# Around a tryptophan: fitting a minibinder to HybE

A tryptophan sits in a loop of HybE, a [NiFe]-hydrogenase assembly chaperone from Betaproteobacteria, amid a surface rich in phenylalanine, methionine and proline. That surface was the site for a 76-residue minibinder.

Target: MSVTEAVRQLAAAFERIAATRMAGLPMNNPALRVAAVGFRPWQDGHLVGVLITPWAINLVLLGEQQGRALHLAADRRRTWDFPSGSYDFMGGEEAECGVFQFCSLFSPVFEFADQAGAEATAGEIMTALFVDAASATDQREAARLCGNSVLQAPTNRRGFLRGLVGGIKA

Starting binder: HKTPEEEKQSKKNFETFKEKLKIYLKLMMEMKKHKKGSEEWNKLKIDFDKARKFIKDLLRKYPDEFYVAFLIPVLE

Co-folded model of the target and the binder:
């Protein structure tokens, strides 16, 4: 199955969830719709990218790796290492897209005024995910030396991605 | 293949879920107006944590009705 097809199936599954099981719930941001952003091959047949939904923006892992399983019980976690740091993922499964893992980055997502802003943030997240932690520190140091306000580094890796791509916003 | 009794309970569970979710979200938004760790924030956090736990327990008790087991991590 191609990268495009796997991502299309993921998006379609969550579009159905948004229209059914999540429809009408007060956590939905009506300005947002389901979108998959920045998915690319990673580590031996895995795909990683950002999935936008009306209720959350998630970093998502899909498995096409031969001989590896991404199956994870709903209450279990697994840590994955990226250049920017280590992130805790949880397991998910849907009939239309199969098994995946996810790391929630924003929940809820009411701070996003429109789809374009959410997608731009998702793209920045994927760039930041693959920037080495030392280089990210250098970027904060450069901003401090230029007289910009220095954002406090988050205390966890999920918070780090949110802080880095959020700029000077809180 | 739900019985009439199971359908009535399912409707009640859904309305309870919506009600608690509104409370949870209202508390979350109100907490953002205060400095983390302040007296105001701490008071709100007590009720916020209660609402969050109630919703999580409800989703776990009735997994087939909501089919939203992946939402438990989102509520954290």
């Amino acid at each position: 199955m191609s990268v495009t097809e796997a991502v299309r199936q993921l998006a379609a599954a969550f579009e159905r969830i948004a229209a059914t099981r999540m429809a009408g719930l007060p956590m939905n941001n009506p300005a947002l719709r389901v979108a998959a952003v920045g998915f690319r091959p990673w580590q031996d047949g895995h795909l990683v990218g950002v999935l936008i939904t009306p209720w959350a923006i998630n970093l998502v892992l899909l498995g096409e790796q031969q001989g590896r399983a991404l199956h994870l019980a709903a209450d279990r976690r697994r840590t994955w290492d990226f250049p920017s740091g280590s992130y805790d993922f949880m397991g998910g499964e849907e009939a239309e897209c199969g098994v995946f893992q996810f790391c929630s980055l924003f929940s809820p997502v009411f701070e996003f005024a429109d789809q374009a802003g959410a997608e731009a943030t998702a793209g920045e997240i994927m760039t930041a995910l693959f920037v080495d932690a030392a280089s990210a520190t250098d970027q904060r140091e450069a901003a401090r030396l230029c007289g910009n306000s220095v954002l406090q580094a988050p205390t966890n890796r999920r918070g780090f991605l949110r802080g880095l791509v959020g700029g000077i916003k809180a | 293949h739900k019985t009439p009794e199971e359908e009535k309970q399912s409707k009640k569970n859904f309305e309870t879920f919506k009600e608690k979710l509104k409370i949870y979200l209202k508390l979350m938004m109100e907490m953002k107006k205060h400095k983390k760790g302040s007296e105001e924030w701490n008071k709100l956090k007590i009720d916020f944590d209660k609402a969050r736990k109630f919703i999580k327990d409800l989703l776990r008790k009735y997994p087939d009705e909501f089919y939203v087991a992946f939402l438990i991590p989102v509520l954290e």

All structures and effects on binding described here were computed with a model, and none was measured.

At the start, the binder's helix 1 lay against target loop residues L25, P26, M27, P108 and F110. Helix 3 set its F70 against the tryptophan, W55, and the target's F14, I17 and F102. Each variant was made from, and compared with, the best design so far, called the parent.

## The end of helix 3

The first variant combined V to T at position 68 with P to V at position 73, and computed binding went down. In the parent, V68 had grazed target M22, while P73 had rested on target M90 and F102. The model could not place the variant reliably, so neither mutation could be singled out.

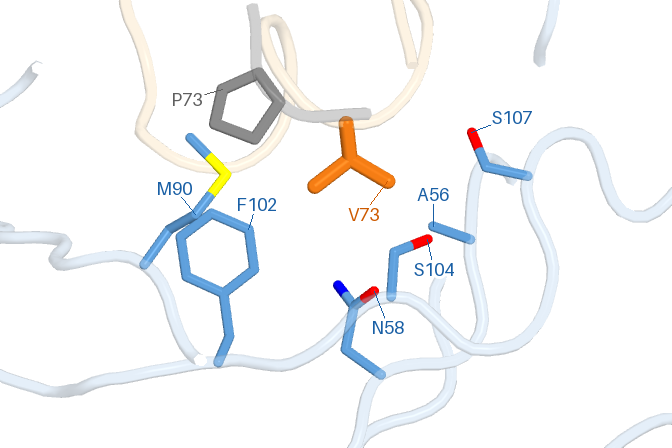
P to V at position 73 near target M90, F102 and S104, with the old side chain gray, the new one orange and target residues blue. Each close-up shows one of several predicted models, with close polar atoms joined by dashes; some don't hold up in repeat predictions, and the text doesn't count them.

Pairing L to V at position 25 with P to V at position 73 left computed binding about level, and the parent stayed. The binder shifted: V25 kept target M27 but traded P26 for F110, and V73 only brushed target S107. Valine was thus tolerated at both positions, at least together.

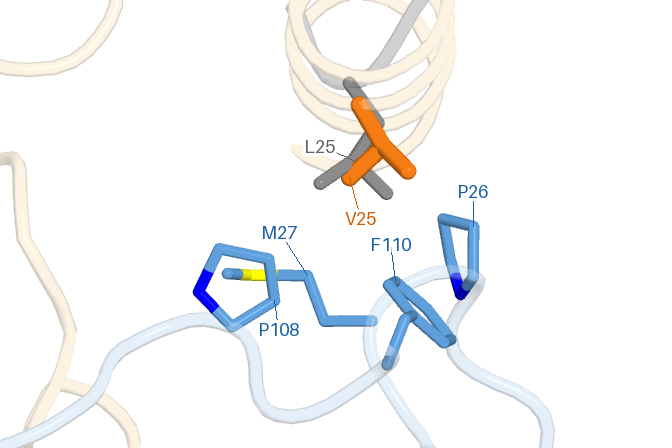
L to V at position 25, beside target P26, M27 and F110.

With V to L at position 74, the design was far more likely to bind, by the model, and became the parent. Valine had offered a backbone hydrogen bond to target S107. Leucine kept it and also reached target M27 and P108, suggesting that the longer side chain bridged two nonpolar loop surfaces. The binder also resettled, bringing its V68 onto target R21 and W55, and its A69 backbone into a hydrogen bond with target E94.

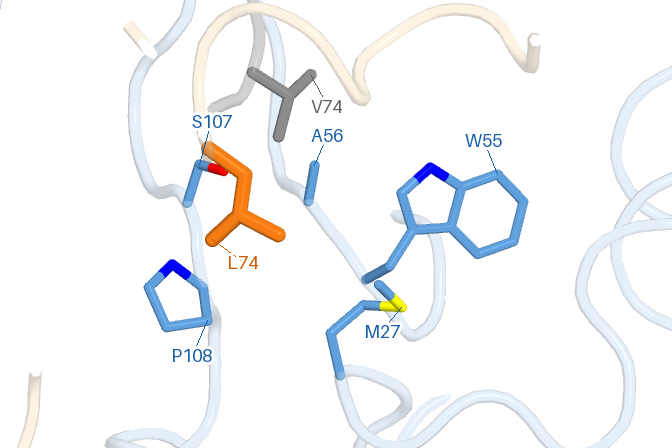
V to L at position 74, with target M27, S107 and P108.

## The loop before helix 3

Computed binding fell sharply after F to G at position 66. The phenylalanine had no lasting target contact, and glycine only skimmed target E93, E94 and F100. Nearby, binder Y67 and V68 lost their contacts with target R21. Glycine may have loosened the loop in this parent.

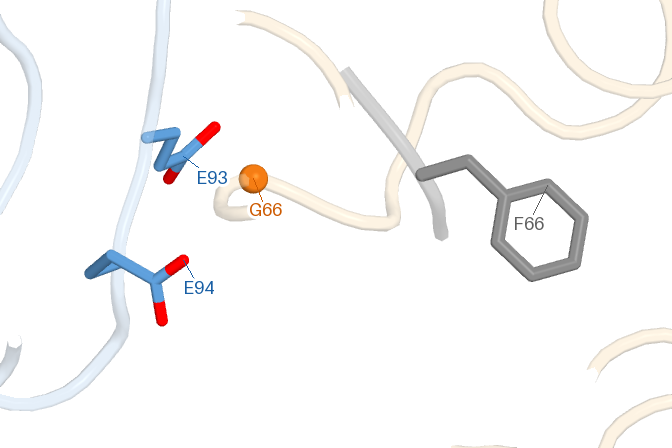
F to G at position 66 near target E93 and E94, with the old binder overlaid on the new pose.

## Both helices at the target's M27 loop

K to W at position 22, together with L to S at position 74, made the design much less likely to bind, by the model. K22 had lain against target P26, and L74 against target M27 and P108. No dependable arrangement emerged for the variant. Small, polar serine probably gave up leucine's packing, though the bulky tryptophan may also have interfered.

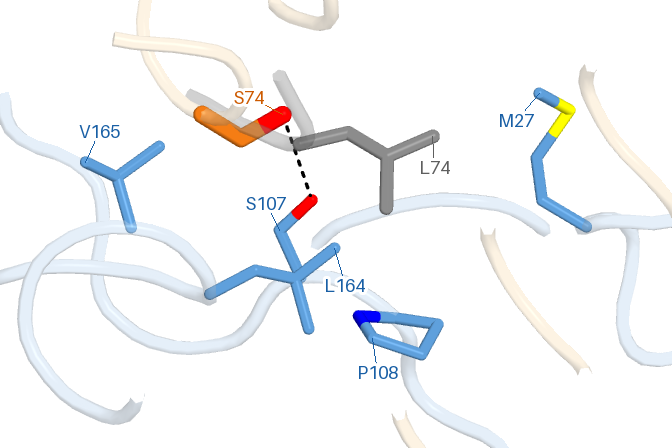
L to S at position 74, with target M27, S107 and P108.

Changing L to F at position 25 sent computed binding far down. The ring retained target P26 and M27 and added F110, but binder F14 and F17 came off target L25, and binder M28 left target P108. The extra bulk seemed to cost packing along helix 1.

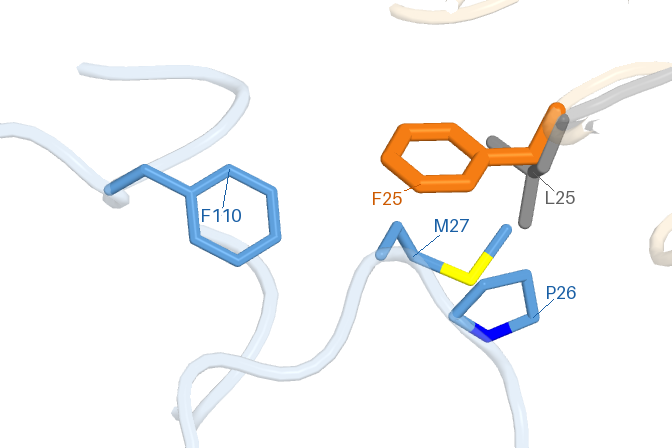
L to F at position 25 beside target P26, M27 and F110, with the old binder overlaid on the new pose.

The next variant carried F to W at position 17 and L to F at position 71, and computed binding dropped steeply. W17 still met target L25, while F71 kept target M22 and added M27. However, binder Y67 lost its backbone hydrogen bond to target R21, and binder F70 lost target T53. Either larger side chain could have disturbed the fit.

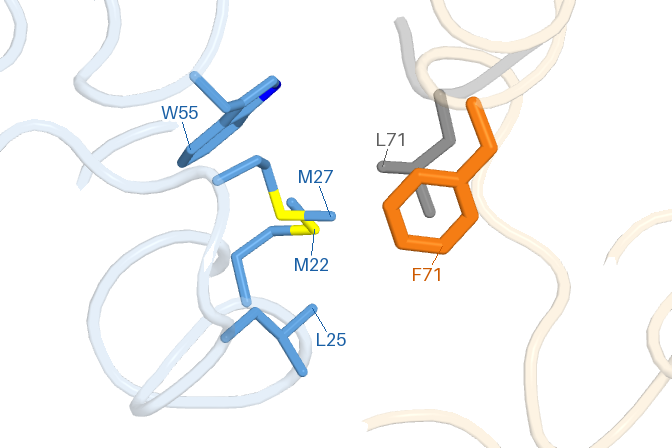
L to F at position 71, among target M22, L25, M27 and W55.

## Helix 3 against the target's strands

By the model, F to I at position 70 with P to A at position 73 left the design far less likely to bind. In this parent, F70 nestled among target F14, L51, T53, N58, F100 and F102, and P73 covered target M90, F102 and S104. In the shifted variant, I70 lay only against target W55, and A73 hardly reached target S104 and S107. Both smaller side chains plausibly left nonpolar surface uncovered.

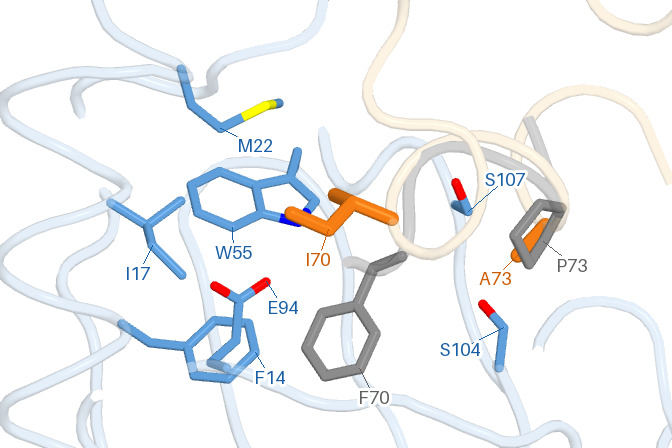
F to I at position 70 and P to A at position 73, with target W55, S104 and S107.

P to H at position 73 and L to Q at position 74 brought a large fall in computed binding. The binder moved, and H73 held none of proline's contacts. Q74 lost leucine's packing and the backbone bond to target S107, merely grazing target A56, N58 and S104. Polar side chains appeared poorly suited to this stretch, although their effects could not be separated.

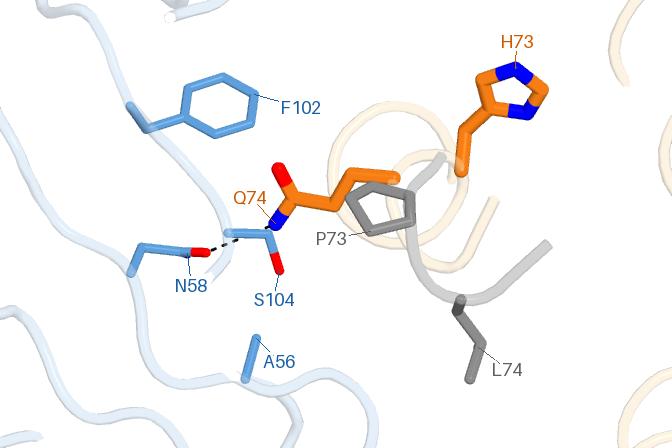
P to H at position 73 and L to Q at position 74 near target A56, N58, F102 and S104, with the old binder overlaid on the new pose.

On its own, P to E at position 73 drove computed binding far down. Glutamate formed salt bridges with target R77 and R158 and kept M90 and S104, but lost F102. Elsewhere, contacts with target P108 and R21 disappeared. The new charge pairs may not have repaid the lost packing and the cost of pulling a carboxylate from water.

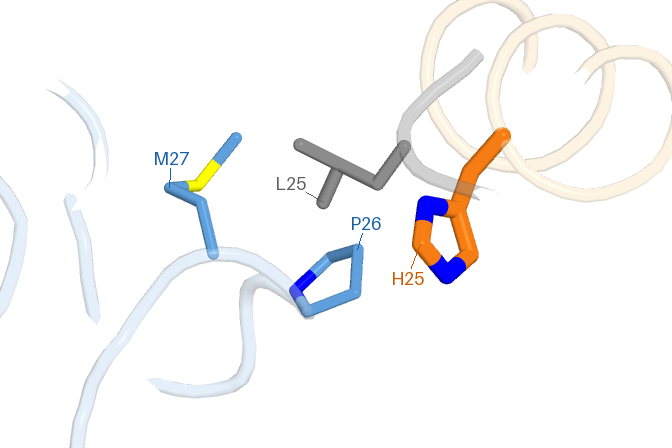
L to H at position 25, beside target P26 and M27.

That glutamate variant was made just after one with L to H at position 25, which was also far less likely to bind, by the model. Leucine had covered target P26 and M27, whereas the histidine variant could not be positioned with confidence. A polar ring was presumably a poor match for that greasy patch.

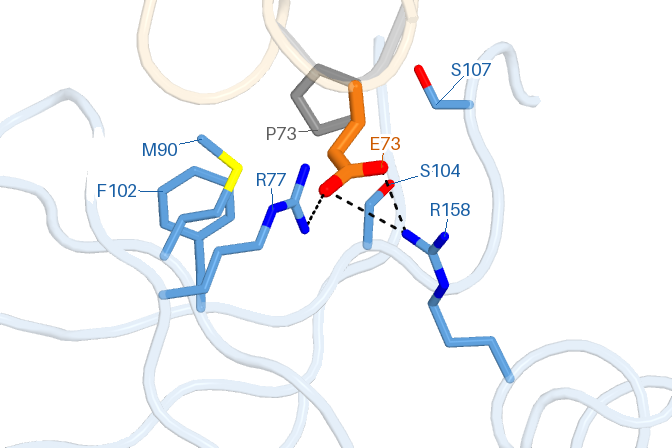
P to E at position 73, with target R77, M90, S104 and R158.

## The pocket beside W55

Computed binding went down with F to Q at position 70. Glutamine still met target F14, N58 and F102, but no longer L51, T53 or F100, and binder A69 lost its backbone bond to target E94. In this parent, the slimmer amide apparently filled the pocket less well than the ring.

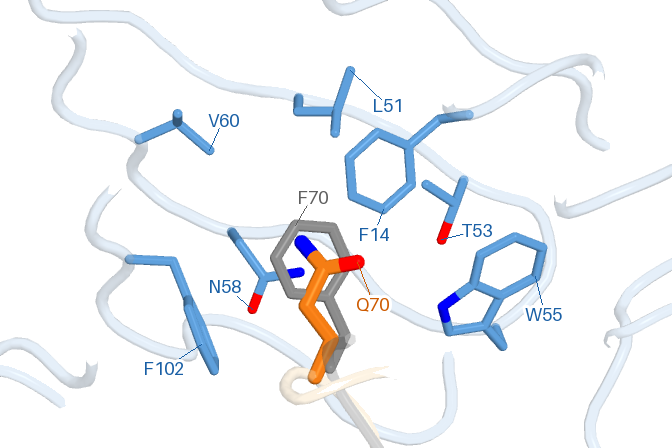
F to Q at position 70, among target F14, W55, N58 and F102.

A to P at position 69 and F to Y at position 70 raised computed binding, and both were carried forward. Alanine had made backbone hydrogen bonds to target W55 and E94, whereas proline only brushed target M90 and F102. Tyrosine settled against target F14, I17, W55, F100 and F102 and made its own hydrogen bond to E94. A ring with a polar tip may suit this pocket, but proline could have contributed too.

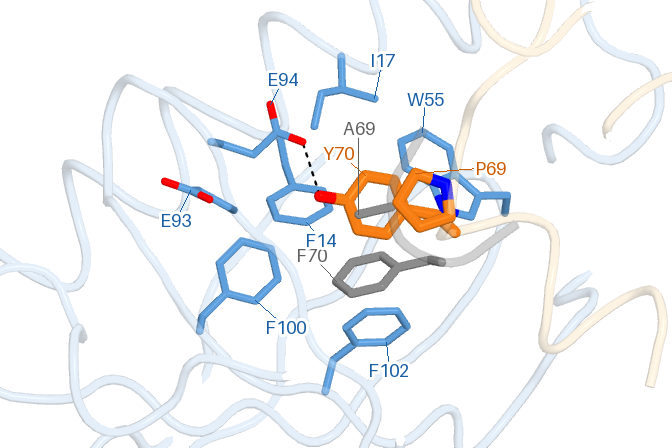
A to P at position 69 and F to Y at position 70, with target F14, W55, E94 and F102.

With F to I at position 14 and Y to Q at position 70, the design was about as likely to bind, by the model, and the parent was kept. I14 lost phenylalanine's contact with target L25. As the binder shifted, Q70 hydrogen-bonded to target W55 and N58 in place of E94, and binder Y67 gained target I17, R21 and M22. These gains may have offset the missing rings.

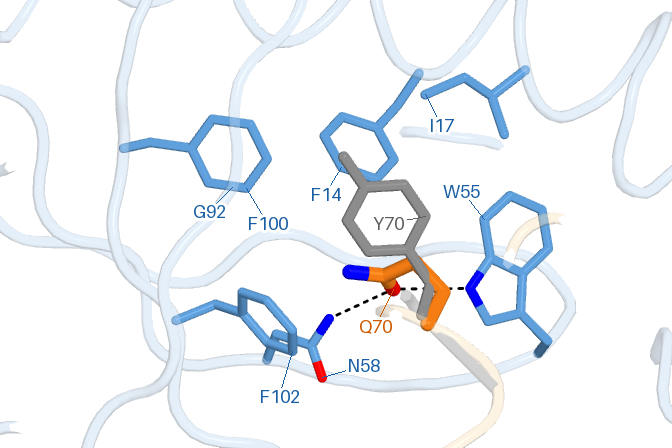
Y to Q at position 70, with target F14, W55, N58 and F102.

## Helix 3 and its flanking loops

M to L at position 31 plus E to D at position 76 left computed binding essentially unchanged, and neither was kept. Position 31 had no persistent target contact with either residue. At the binder's tip, the shorter aspartate preserved the salt bridge to target R77.

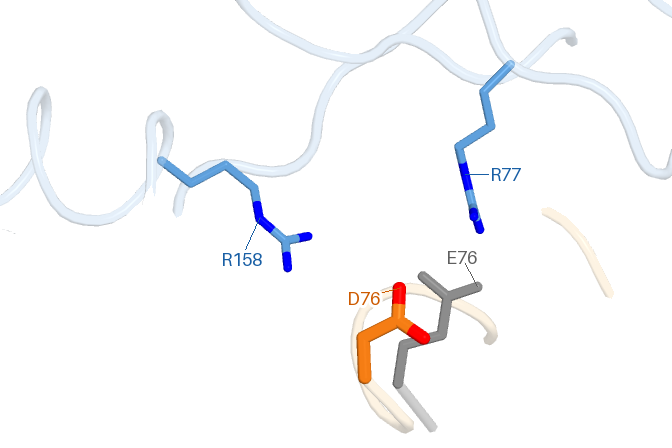
E to D at position 76, near target R77 and R158.

When F to G at position 66 came with L to V at position 71, computed binding went up, giving a new parent. Unlike phenylalanine, G66 made a backbone hydrogen bond to target R21. V71 kept target M27 but released M22, which binder Y70 picked up while losing target F100. Glycine alone had fared badly in an earlier parent, so its effect probably depended on its neighbours, or valine outweighed it.

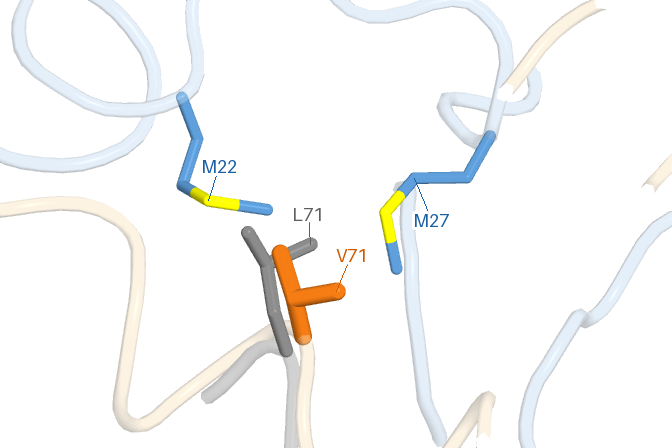
L to V at position 71, beside target M22 and M27.

Y to E at position 70 made the design less likely to bind, by the model. The binder shifted, and glutamate hydrogen-bonded to target W55 but lost F14 and F102. It also put a negative charge near target E94, likely replacing tyrosine's hydrogen bond with repulsion.

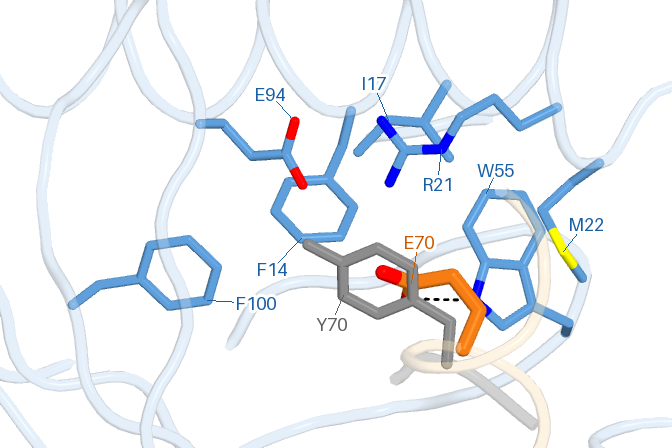
Y to E at position 70, among target I17, M22, W55 and E94.

## What HybE wants from a binder

The best design carried G66, P69, Y70, V71 and L74, and was far more likely to bind than the start, by the model, with a confidently predicted interface.

Final binder: HKTPEEEKQSKKNFETFKEKLKIYLKLMMEMKKHKKGSEEWNKLKIDFDKARKFIKDLLRKYPDEGYVPYVIPLLE

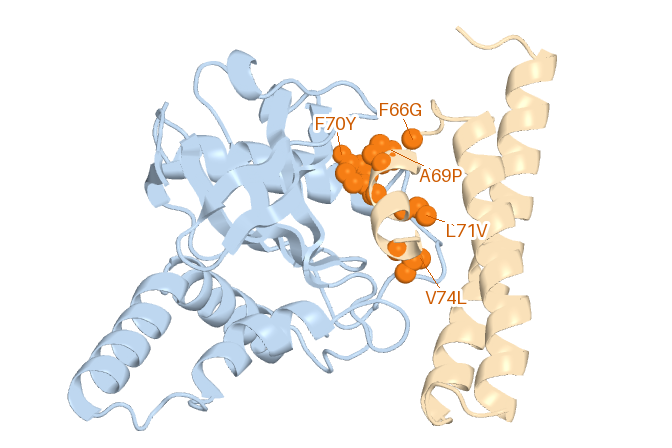
The final complex, with the target pale blue, the binder pale orange and side chains that differ from the start as orange spheres.

The predictions most clearly favored leucine at binder position 74, reaching target M27 and P108 while its backbone bonded to S107. At position 70 they favored an aromatic ring beside target W55, with tyrosine, introduced alongside P69, also bonding to target E94. Glutamine there lost ground in one setting and held level in another. Position 73 suited compact, nonpolar proline, and position 25 suited leucine against target P26 and M27, with valine tolerated when placed at both.

Around that core, the favored design kept binder F14 and F17 on target L25 and an acidic residue at position 76 for target R77. Glycine at 66 was favored only alongside V71, in a parent that already had P69 and Y70.

The predictions argued against phenylalanine or histidine at 25, glutamate at 70 or 73 and, from paired mutations only, polar residues at 74. An added contact, even a salt bridge, was no guarantee of better computed binding when packing elsewhere came loose.